# Editing a minibinder against the GTPase Era

The target is the Era-type G domain of the GTPase Era from Chromobacterium violaceum: HCGFVAIVGRPNVGKSTLMNHLIGQKISITSKKSQTTRHRVTGIHTEDAAQFVFVDTPGFQTYHKGALNEALNKSVKDSLGSVDCVLFLLEAMRFTAADREVMALLPKKTPVILVVNKLDKAKDKLTLQAFIDEVTAEFEFAGVEVVSAKHGQRLAELLDQVRPHLPE

The starting binder is: NKEKERENFKFLNDLIIIAAQLASVDDDDKEEEEKILKKMKNAMKKYAPYIDAKKAYRVLMRLEHFMPIDEKLIELIKELVKQQ

Modelled complex:
Amino acid sequence: HCGFVAIVGRPNVGKSTLMNHLIGQKISITSKKSQTTRHRVTGIHTEDAAQFVFVDTPGFQTYHKGALNEALNKSVKDSLGSVDCVLFLLEAMRFTAADREVMALLPKKTPVILVVNKLDKAKDKLTLQAFIDEVTAEFEFAGVEVVSAKHGQRLAELLDQVRPHLPE
Amino acid sequence: NKEKERENFKFLNDLIIIAAQLASVDDDDKEEEEKILKKMKNAMKKYAPYIDAKKAYRVLMRLEHFMPIDEKLIELIKELVKQQ
Repeated sequence: HCGFVAIVGRPNVGKSTLMNHLIGQKISITSKKSQTTRHRVTGIHTEDAAQFVFVDTPGFQTYHKGALNEALNKSVKDSLGSVDCVLFLLEAMRFTAADREVMALLPKKTPVILVVNKLDKAKDKLTLQAFIDEVTAEFEFAGVEVVSAKHGQRLAELLDQVRPHLPE
Repeated sequence: NKEKERENFKFLNDLIIIAAQLASVDDDDKEEEEKILKKMKNAMKKYAPYIDAKKAYRVLMRLEHFMPIDEKLIELIKELVKQQ
């Protein structure tokens, strides 16, 4: 398996922290050749039988309404259609209007995994499950995983859910 | 076969990193471009018996969605496909 994985979410939801734990080798492109509105390859994680090429989506952070933003929005959606799996990252117990704006751009034909980032706010299983039920009522996810980006917890389980969606 | 797959993933890892390094090179810096292309040629020699050249080409074409791809790198991988 070798495939492309996007991590998306509203600003300050923990994307960079999660990415840093998932990648084995950071990839940086600093040339003027790079387009700022496209996904960028940010890292690679290699296992014995799988490679995960992670991409960043800076266009979600600067979403604007209007005719010019319609073209940018199409570019973001086209780029998300180019990956094999999307990780939609939420802060546990916090589902905001900004999160719903990101959800509106998620592809319907590409597998999307809901990743709930558990800081120090998770109370009990029932409260967390009620939160997950609320979010999953609004979009059909291919899977759900609760992680701690800060402590690197349950990342192997997250990668296990991604791996079947990557091309052989 | 397990050894071949593992070594091919190491090659693909090098390919992706080298593609990104080439994408960072200024258009007029031919010396740096050739230095990085030499790294690719060395990786091709190092992993030669294990490389799945068609898979390497598919990965490179997928990368084009996310970064500019050096034309000489494309030609190197195309030549490798022809040799298999």

All structures and effects here come from comparing computed predictions, not from measurement.

## S24A

What happens when S24, in the binder's first helix, loses its hydroxyl? The edit is expected to reduce affinity. Serine hydrogen-bonds to the backbone of target loop residue T30, whereas alanine only grazes that loop. The missing bond probably explains the loss, and the starting design remains the parent sequence.

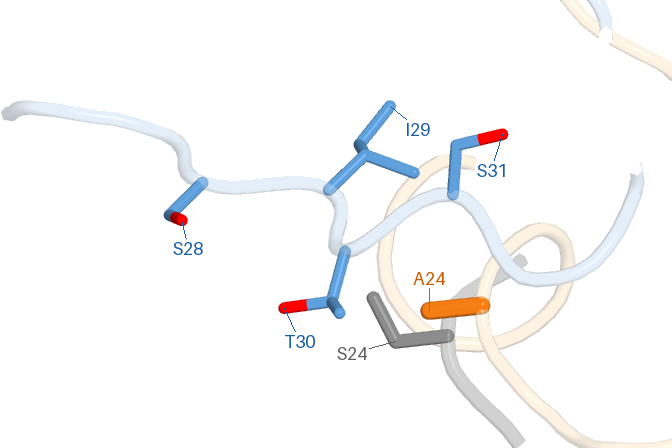
S24A beside target T30 and S31, with the old side chain gray, the new one orange and target residues blue. Dashes in these pictures mark polar contacts in a single prediction; some don't hold up in repeat predictions, and the text doesn't count them.

## F9I+A23D+R62F

How does the binder take edits in its first and third helices together? This variant is predicted to be strongly deleterious, with no reliable placement on the target. In the parent sequence, F9 lies against target D48 to Q51, A23 meets target I29, and R62 pairs with target D84. No single edit can be blamed.

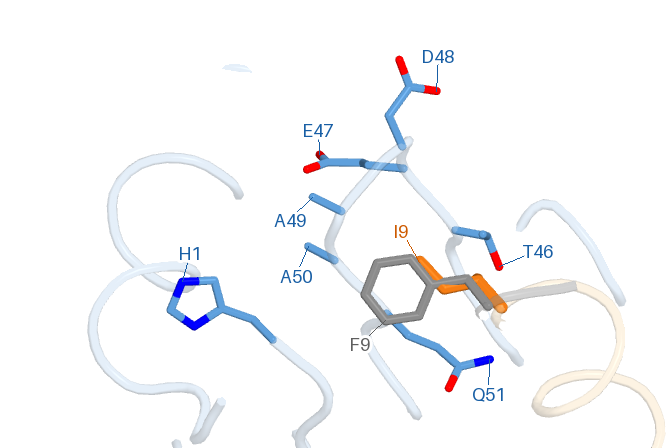
F9I near target D48, A49, A50 and Q51.

## A23D+F66I

What if A23D comes with isoleucine in the third helix? A weaker binder is expected. D23 gives up alanine's contact with target I29. I66 still reaches target F4, H39 and V55 but not V41 or V83, suggesting that it fills this largely hydrophobic patch less fully. Either edit could contribute.

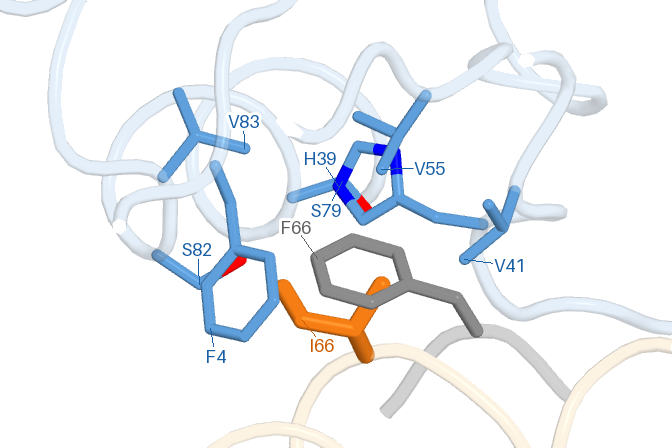
F66I among target F4, H39, V41, V55 and V83.

## A23L+R62V+H65T

Does leucine at 23 combine well with smaller residues at 62 and 65? The combination is expected to reduce affinity sharply, and its bound arrangement is uncertain. Binder H65 had little contact to lose. Valine cannot keep the salt bridge to target D84, and leucine may crowd target I29, but these effects are not separated.

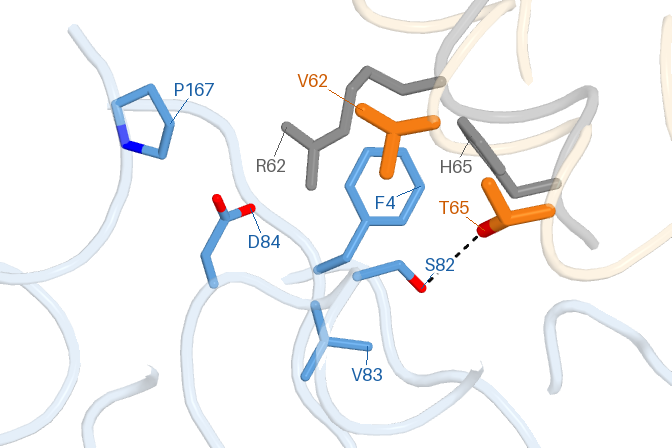
R62V+H65T near target F4, S82 and D84.

## K55Y+R62F

Can aromatic rings replace two positive charges on the third helix? This is expected to be a much weaker binder, with no dependable model of the complex. K55 only skims the target, while R62 engages target F4, S82 and D84. Every large loss so far removes R62, which makes it the likelier cause.

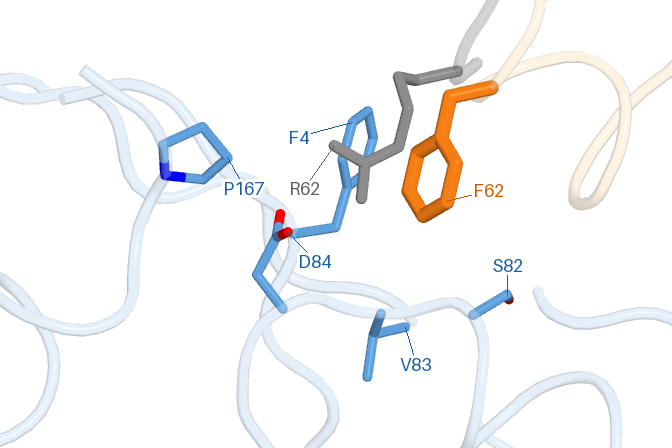
R62F near target F4, S82 and D84.

## S24Q

Would a longer polar side chain suit position 24? The edit is predicted to be slightly deleterious. Glutamine trades the bond to target T30 for one to the backbone of target S28 and rests against target I29. That partial compensation may explain why it costs less than alanine.

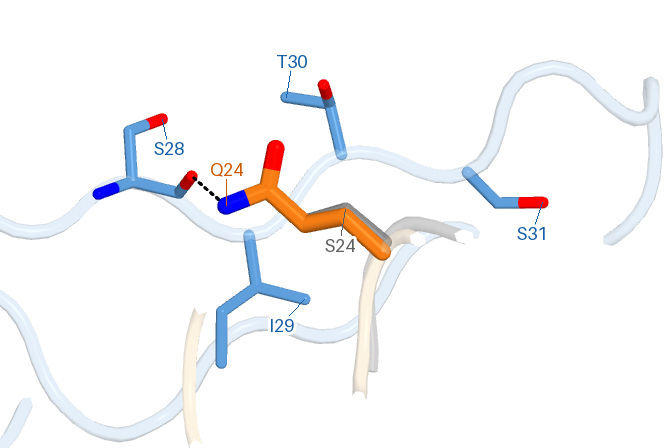
S24Q along target S28, I29 and T30.

## A23D

What does aspartate at 23 do alone? It is expected to reduce affinity. D23 gains a hydrogen bond to target S34 and a salt bridge to target R40, but binder residues 23 and 67 both leave target I29, and S24 releases target T30. The new polar contacts apparently cannot repay the disturbed fit along this loop.

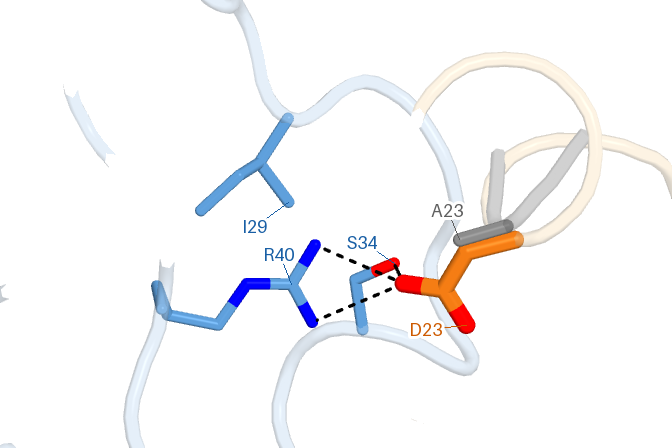
A23D with target I29, S34 and R40.

## F9L+I17V+K38Q

What follows from trimming two hydrophobic side chains on the first helix and removing a charge from the second? The variant is expected to enhance affinity and becomes the parent sequence. L9 keeps phenylalanine's contacts with target A49 and A50 and its backbone bond to target Q51. V17 settles against target Q25, which I17 hardly reached, and binder I16 now meets target I44. Q38, like K38, has no lasting target contact. The first helix may sit more snugly, though the credit cannot be divided.

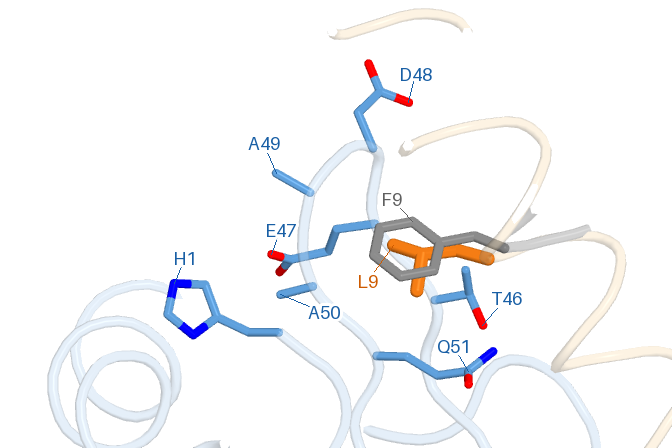
F9L beside target A49, A50 and Q51.

## R62K

Can lysine stand in for arginine at 62? The exchange is predicted to be neutral, and R62 stays. Lysine loses the hydrogen bond to the backbone of target S82 but keeps the packing against target F4 and the salt bridge to target D84. A long, positively charged side chain seems to be what counts.

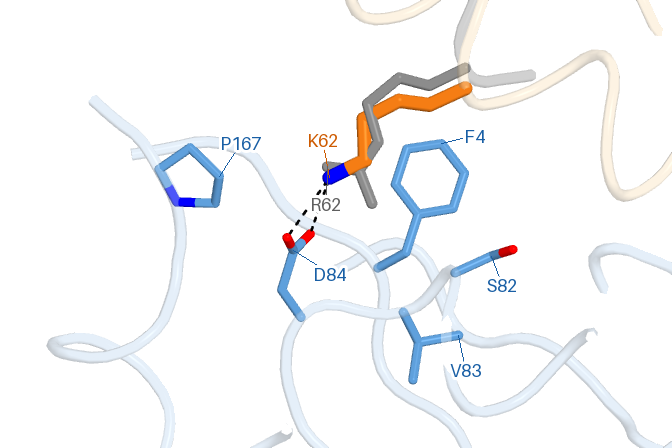
R62K with target F4, S82 and D84.

## N13H+K55Q

How do histidine at 13 and glutamine at 55 fare? A stronger binder is expected, and both edits join the parent sequence. H13 retains asparagine's hydrogen bond to target T46 and adds packing against target strand residues Q25 and I44. Q55 remains peripheral, so H13 is the more plausible contributor, although it is not tested alone here.

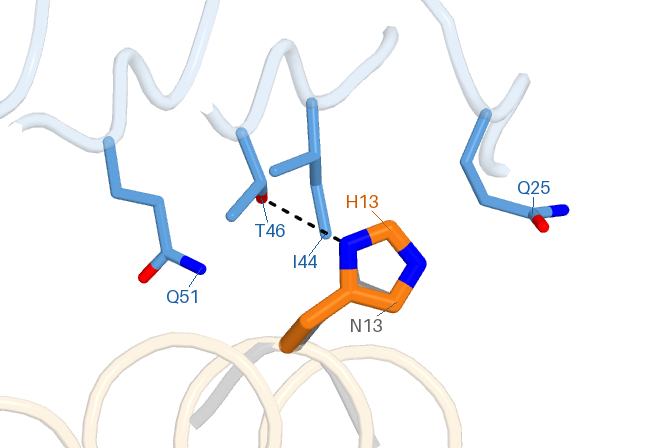
N13H among target Q25, I44 and T46.

## V17I+R62N

What if isoleucine returns at 17 while 62 becomes asparagine? The pair is predicted to be deleterious. I17 adds contact with target I27. N62 still touches target F4 but loses the bonds to target S82 and D84. Since lysine managed without the former, the missing salt bridge is the likelier cause.

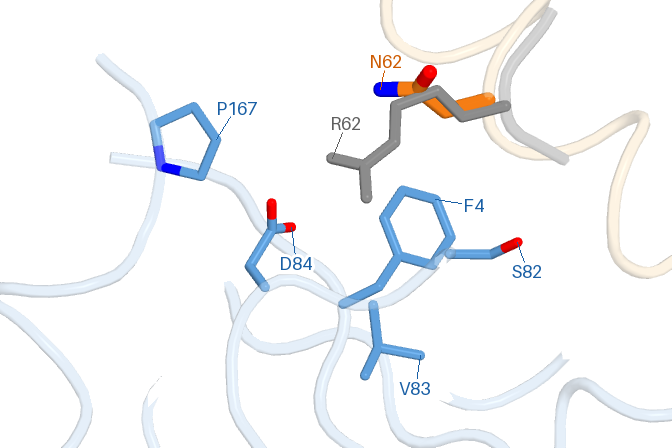
R62N near target F4, S82 and D84.

## S24H+D27Q

What about histidine at 24 with glutamine in the following binder loop? These edits are expected to reduce affinity. H24 bonds to the backbone of target S28, I29 and T30, more widely than serine does, while Q27 replaces a salt bridge to target K33 with a hydrogen bond. Lost charge pairing or added bulk may outweigh the gains.

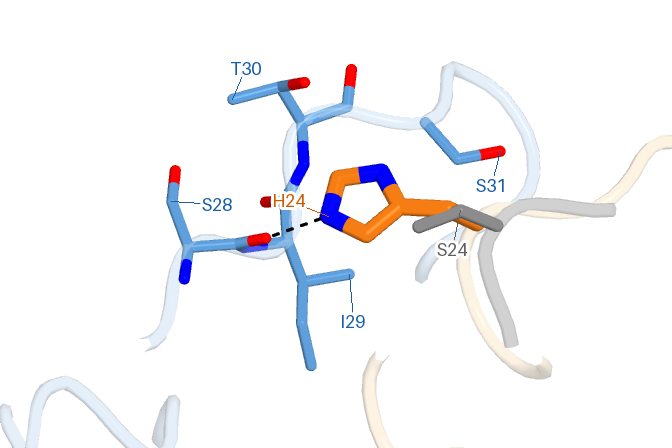
S24H along target S28, I29 and T30.

## H13Q

How does glutamine compare with histidine at 13? It is predicted to be beneficial and enters the parent sequence. Q13 keeps the hydrogen bond to target T46 and contact with target Q25 but leaves target I44. A flexible amide might bond with better geometry, though the contacts alone do not explain the gain.

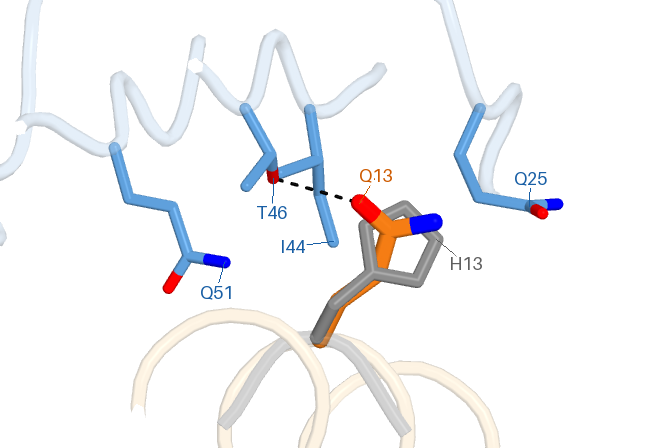
H13Q among target Q25, I44 and T46.

## R62K with Q13 and Q55

Does lysine behave differently in this newer parent sequence? Again no real change in affinity is expected, and R62 is retained. K62 holds target F4 and D84 without arginine's bond to target S82, reinforcing the idea that this bond is dispensable.

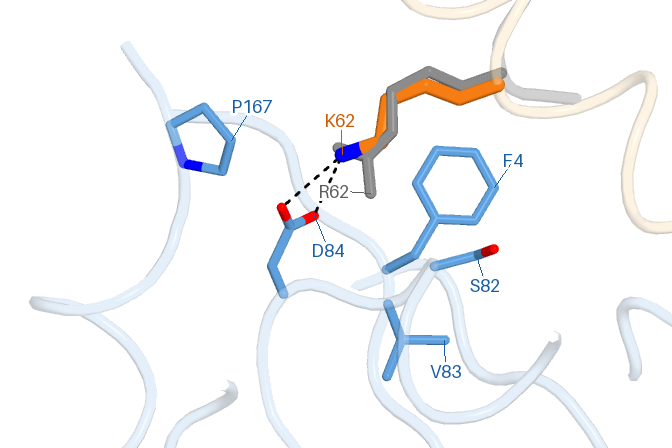
R62K beside target F4, S82 and D84.

## E5F

What does an aromatic ring do near the start of the first helix? The variant is expected to be a weaker binder. E5 hydrogen-bonds to the backbone of target H1 and lies against target A49, whereas F5 merely brushes target D48. The ring seems to find no pocket to offset those losses.

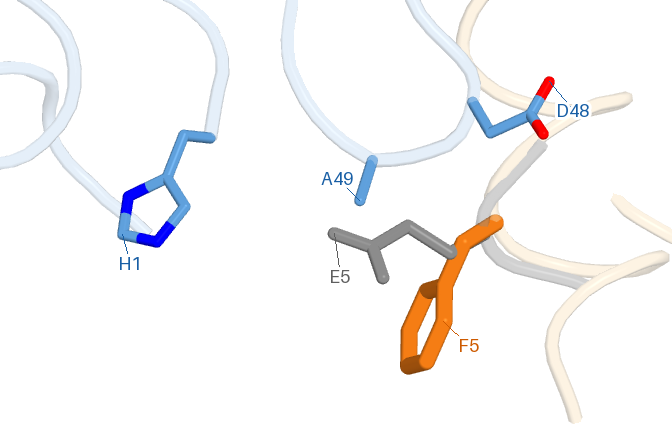
E5F near target H1, D48 and A49.

## I16Y

How does tyrosine fare midway along that helix? The edit is predicted to be deleterious. Y16 keeps isoleucine's contact with target I44 and adds target V53 and a hydrogen bond to target Q51. However, binder D27 loses its salt bridge to target K33, and binder F66 leaves target V41. The larger ring may shift the binder at the expense of distant contacts.

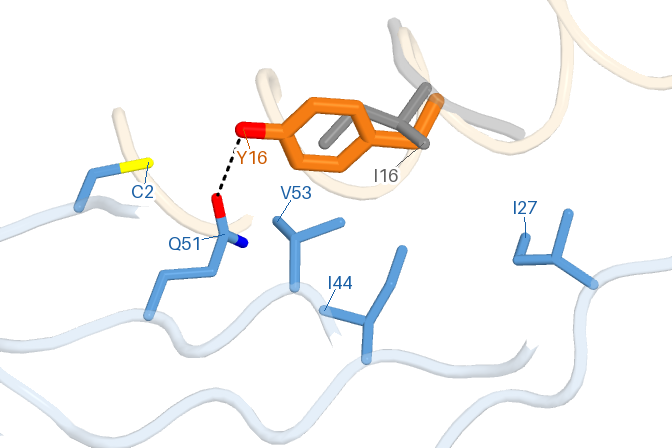
I16Y among target I44, Q51 and V53.

## Q13H+E64K

What happens when histidine returns at 13 alongside a charge reversal in the third helix? The pair is expected to reduce affinity. H13 regains target I44, but binder V17 loses target Q25. Neither E64 nor K64 contacts the target consistently, so undoing H13Q is the simplest explanation.

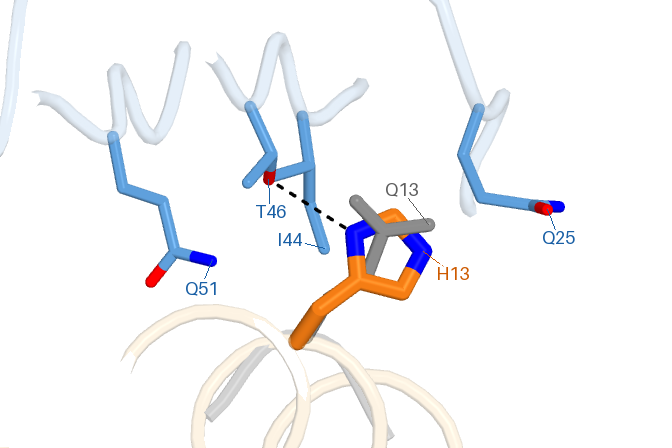
Q13H beside target Q25, I44 and T46.

## F9L+N13Q+I17V+K38Q+K55Q

The best design overall carries these edits and is expected to be a much stronger binder than the starting design: NKEKERENLKFLQDLIVIAAQLASVDDDDKEEEEKILQKMKNAMKKYAPYIDAKQAYRVLMRLEHFMPIDEKLIELIKELVKQQ

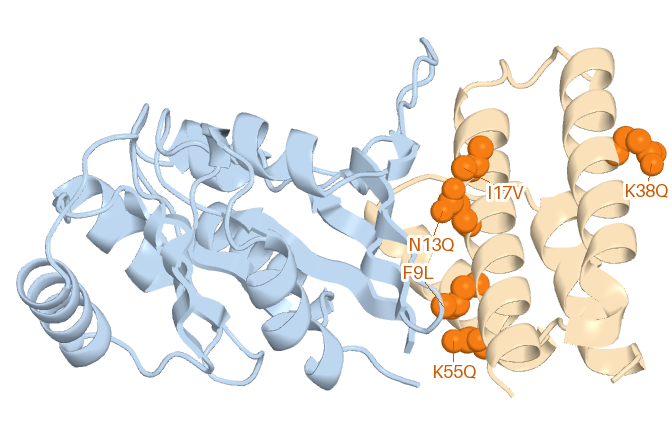
The final complex, with the target pale blue, the binder pale orange and side chains that differ from the start as orange spheres.

What, then, does this target want from a binder? On the third helix, the predictions favor a long cation at 62, arginine or lysine, to reach target F4 and D84. They also appear to favor phenylalanine at 66 over the hydrophobic strand residues F4, V41 and V55 of the target.

On the first helix, they favor glutamate at 5, glutamine at 13 bonding to target T46, and moderately sized aliphatic residues at 9, 16 and 17, although L9 and V17 were introduced together. Against the target loop from S28 to K33, they favor a small A23, the hydroxyl of S24 and probably the negative charge of D27.

The predictions argue against uncharged residues at 62, aspartate at 23 and the aromatic rings tried at 5 and 16. A side chain that gains contacts locally can still lower predicted affinity when others are lost across the interface.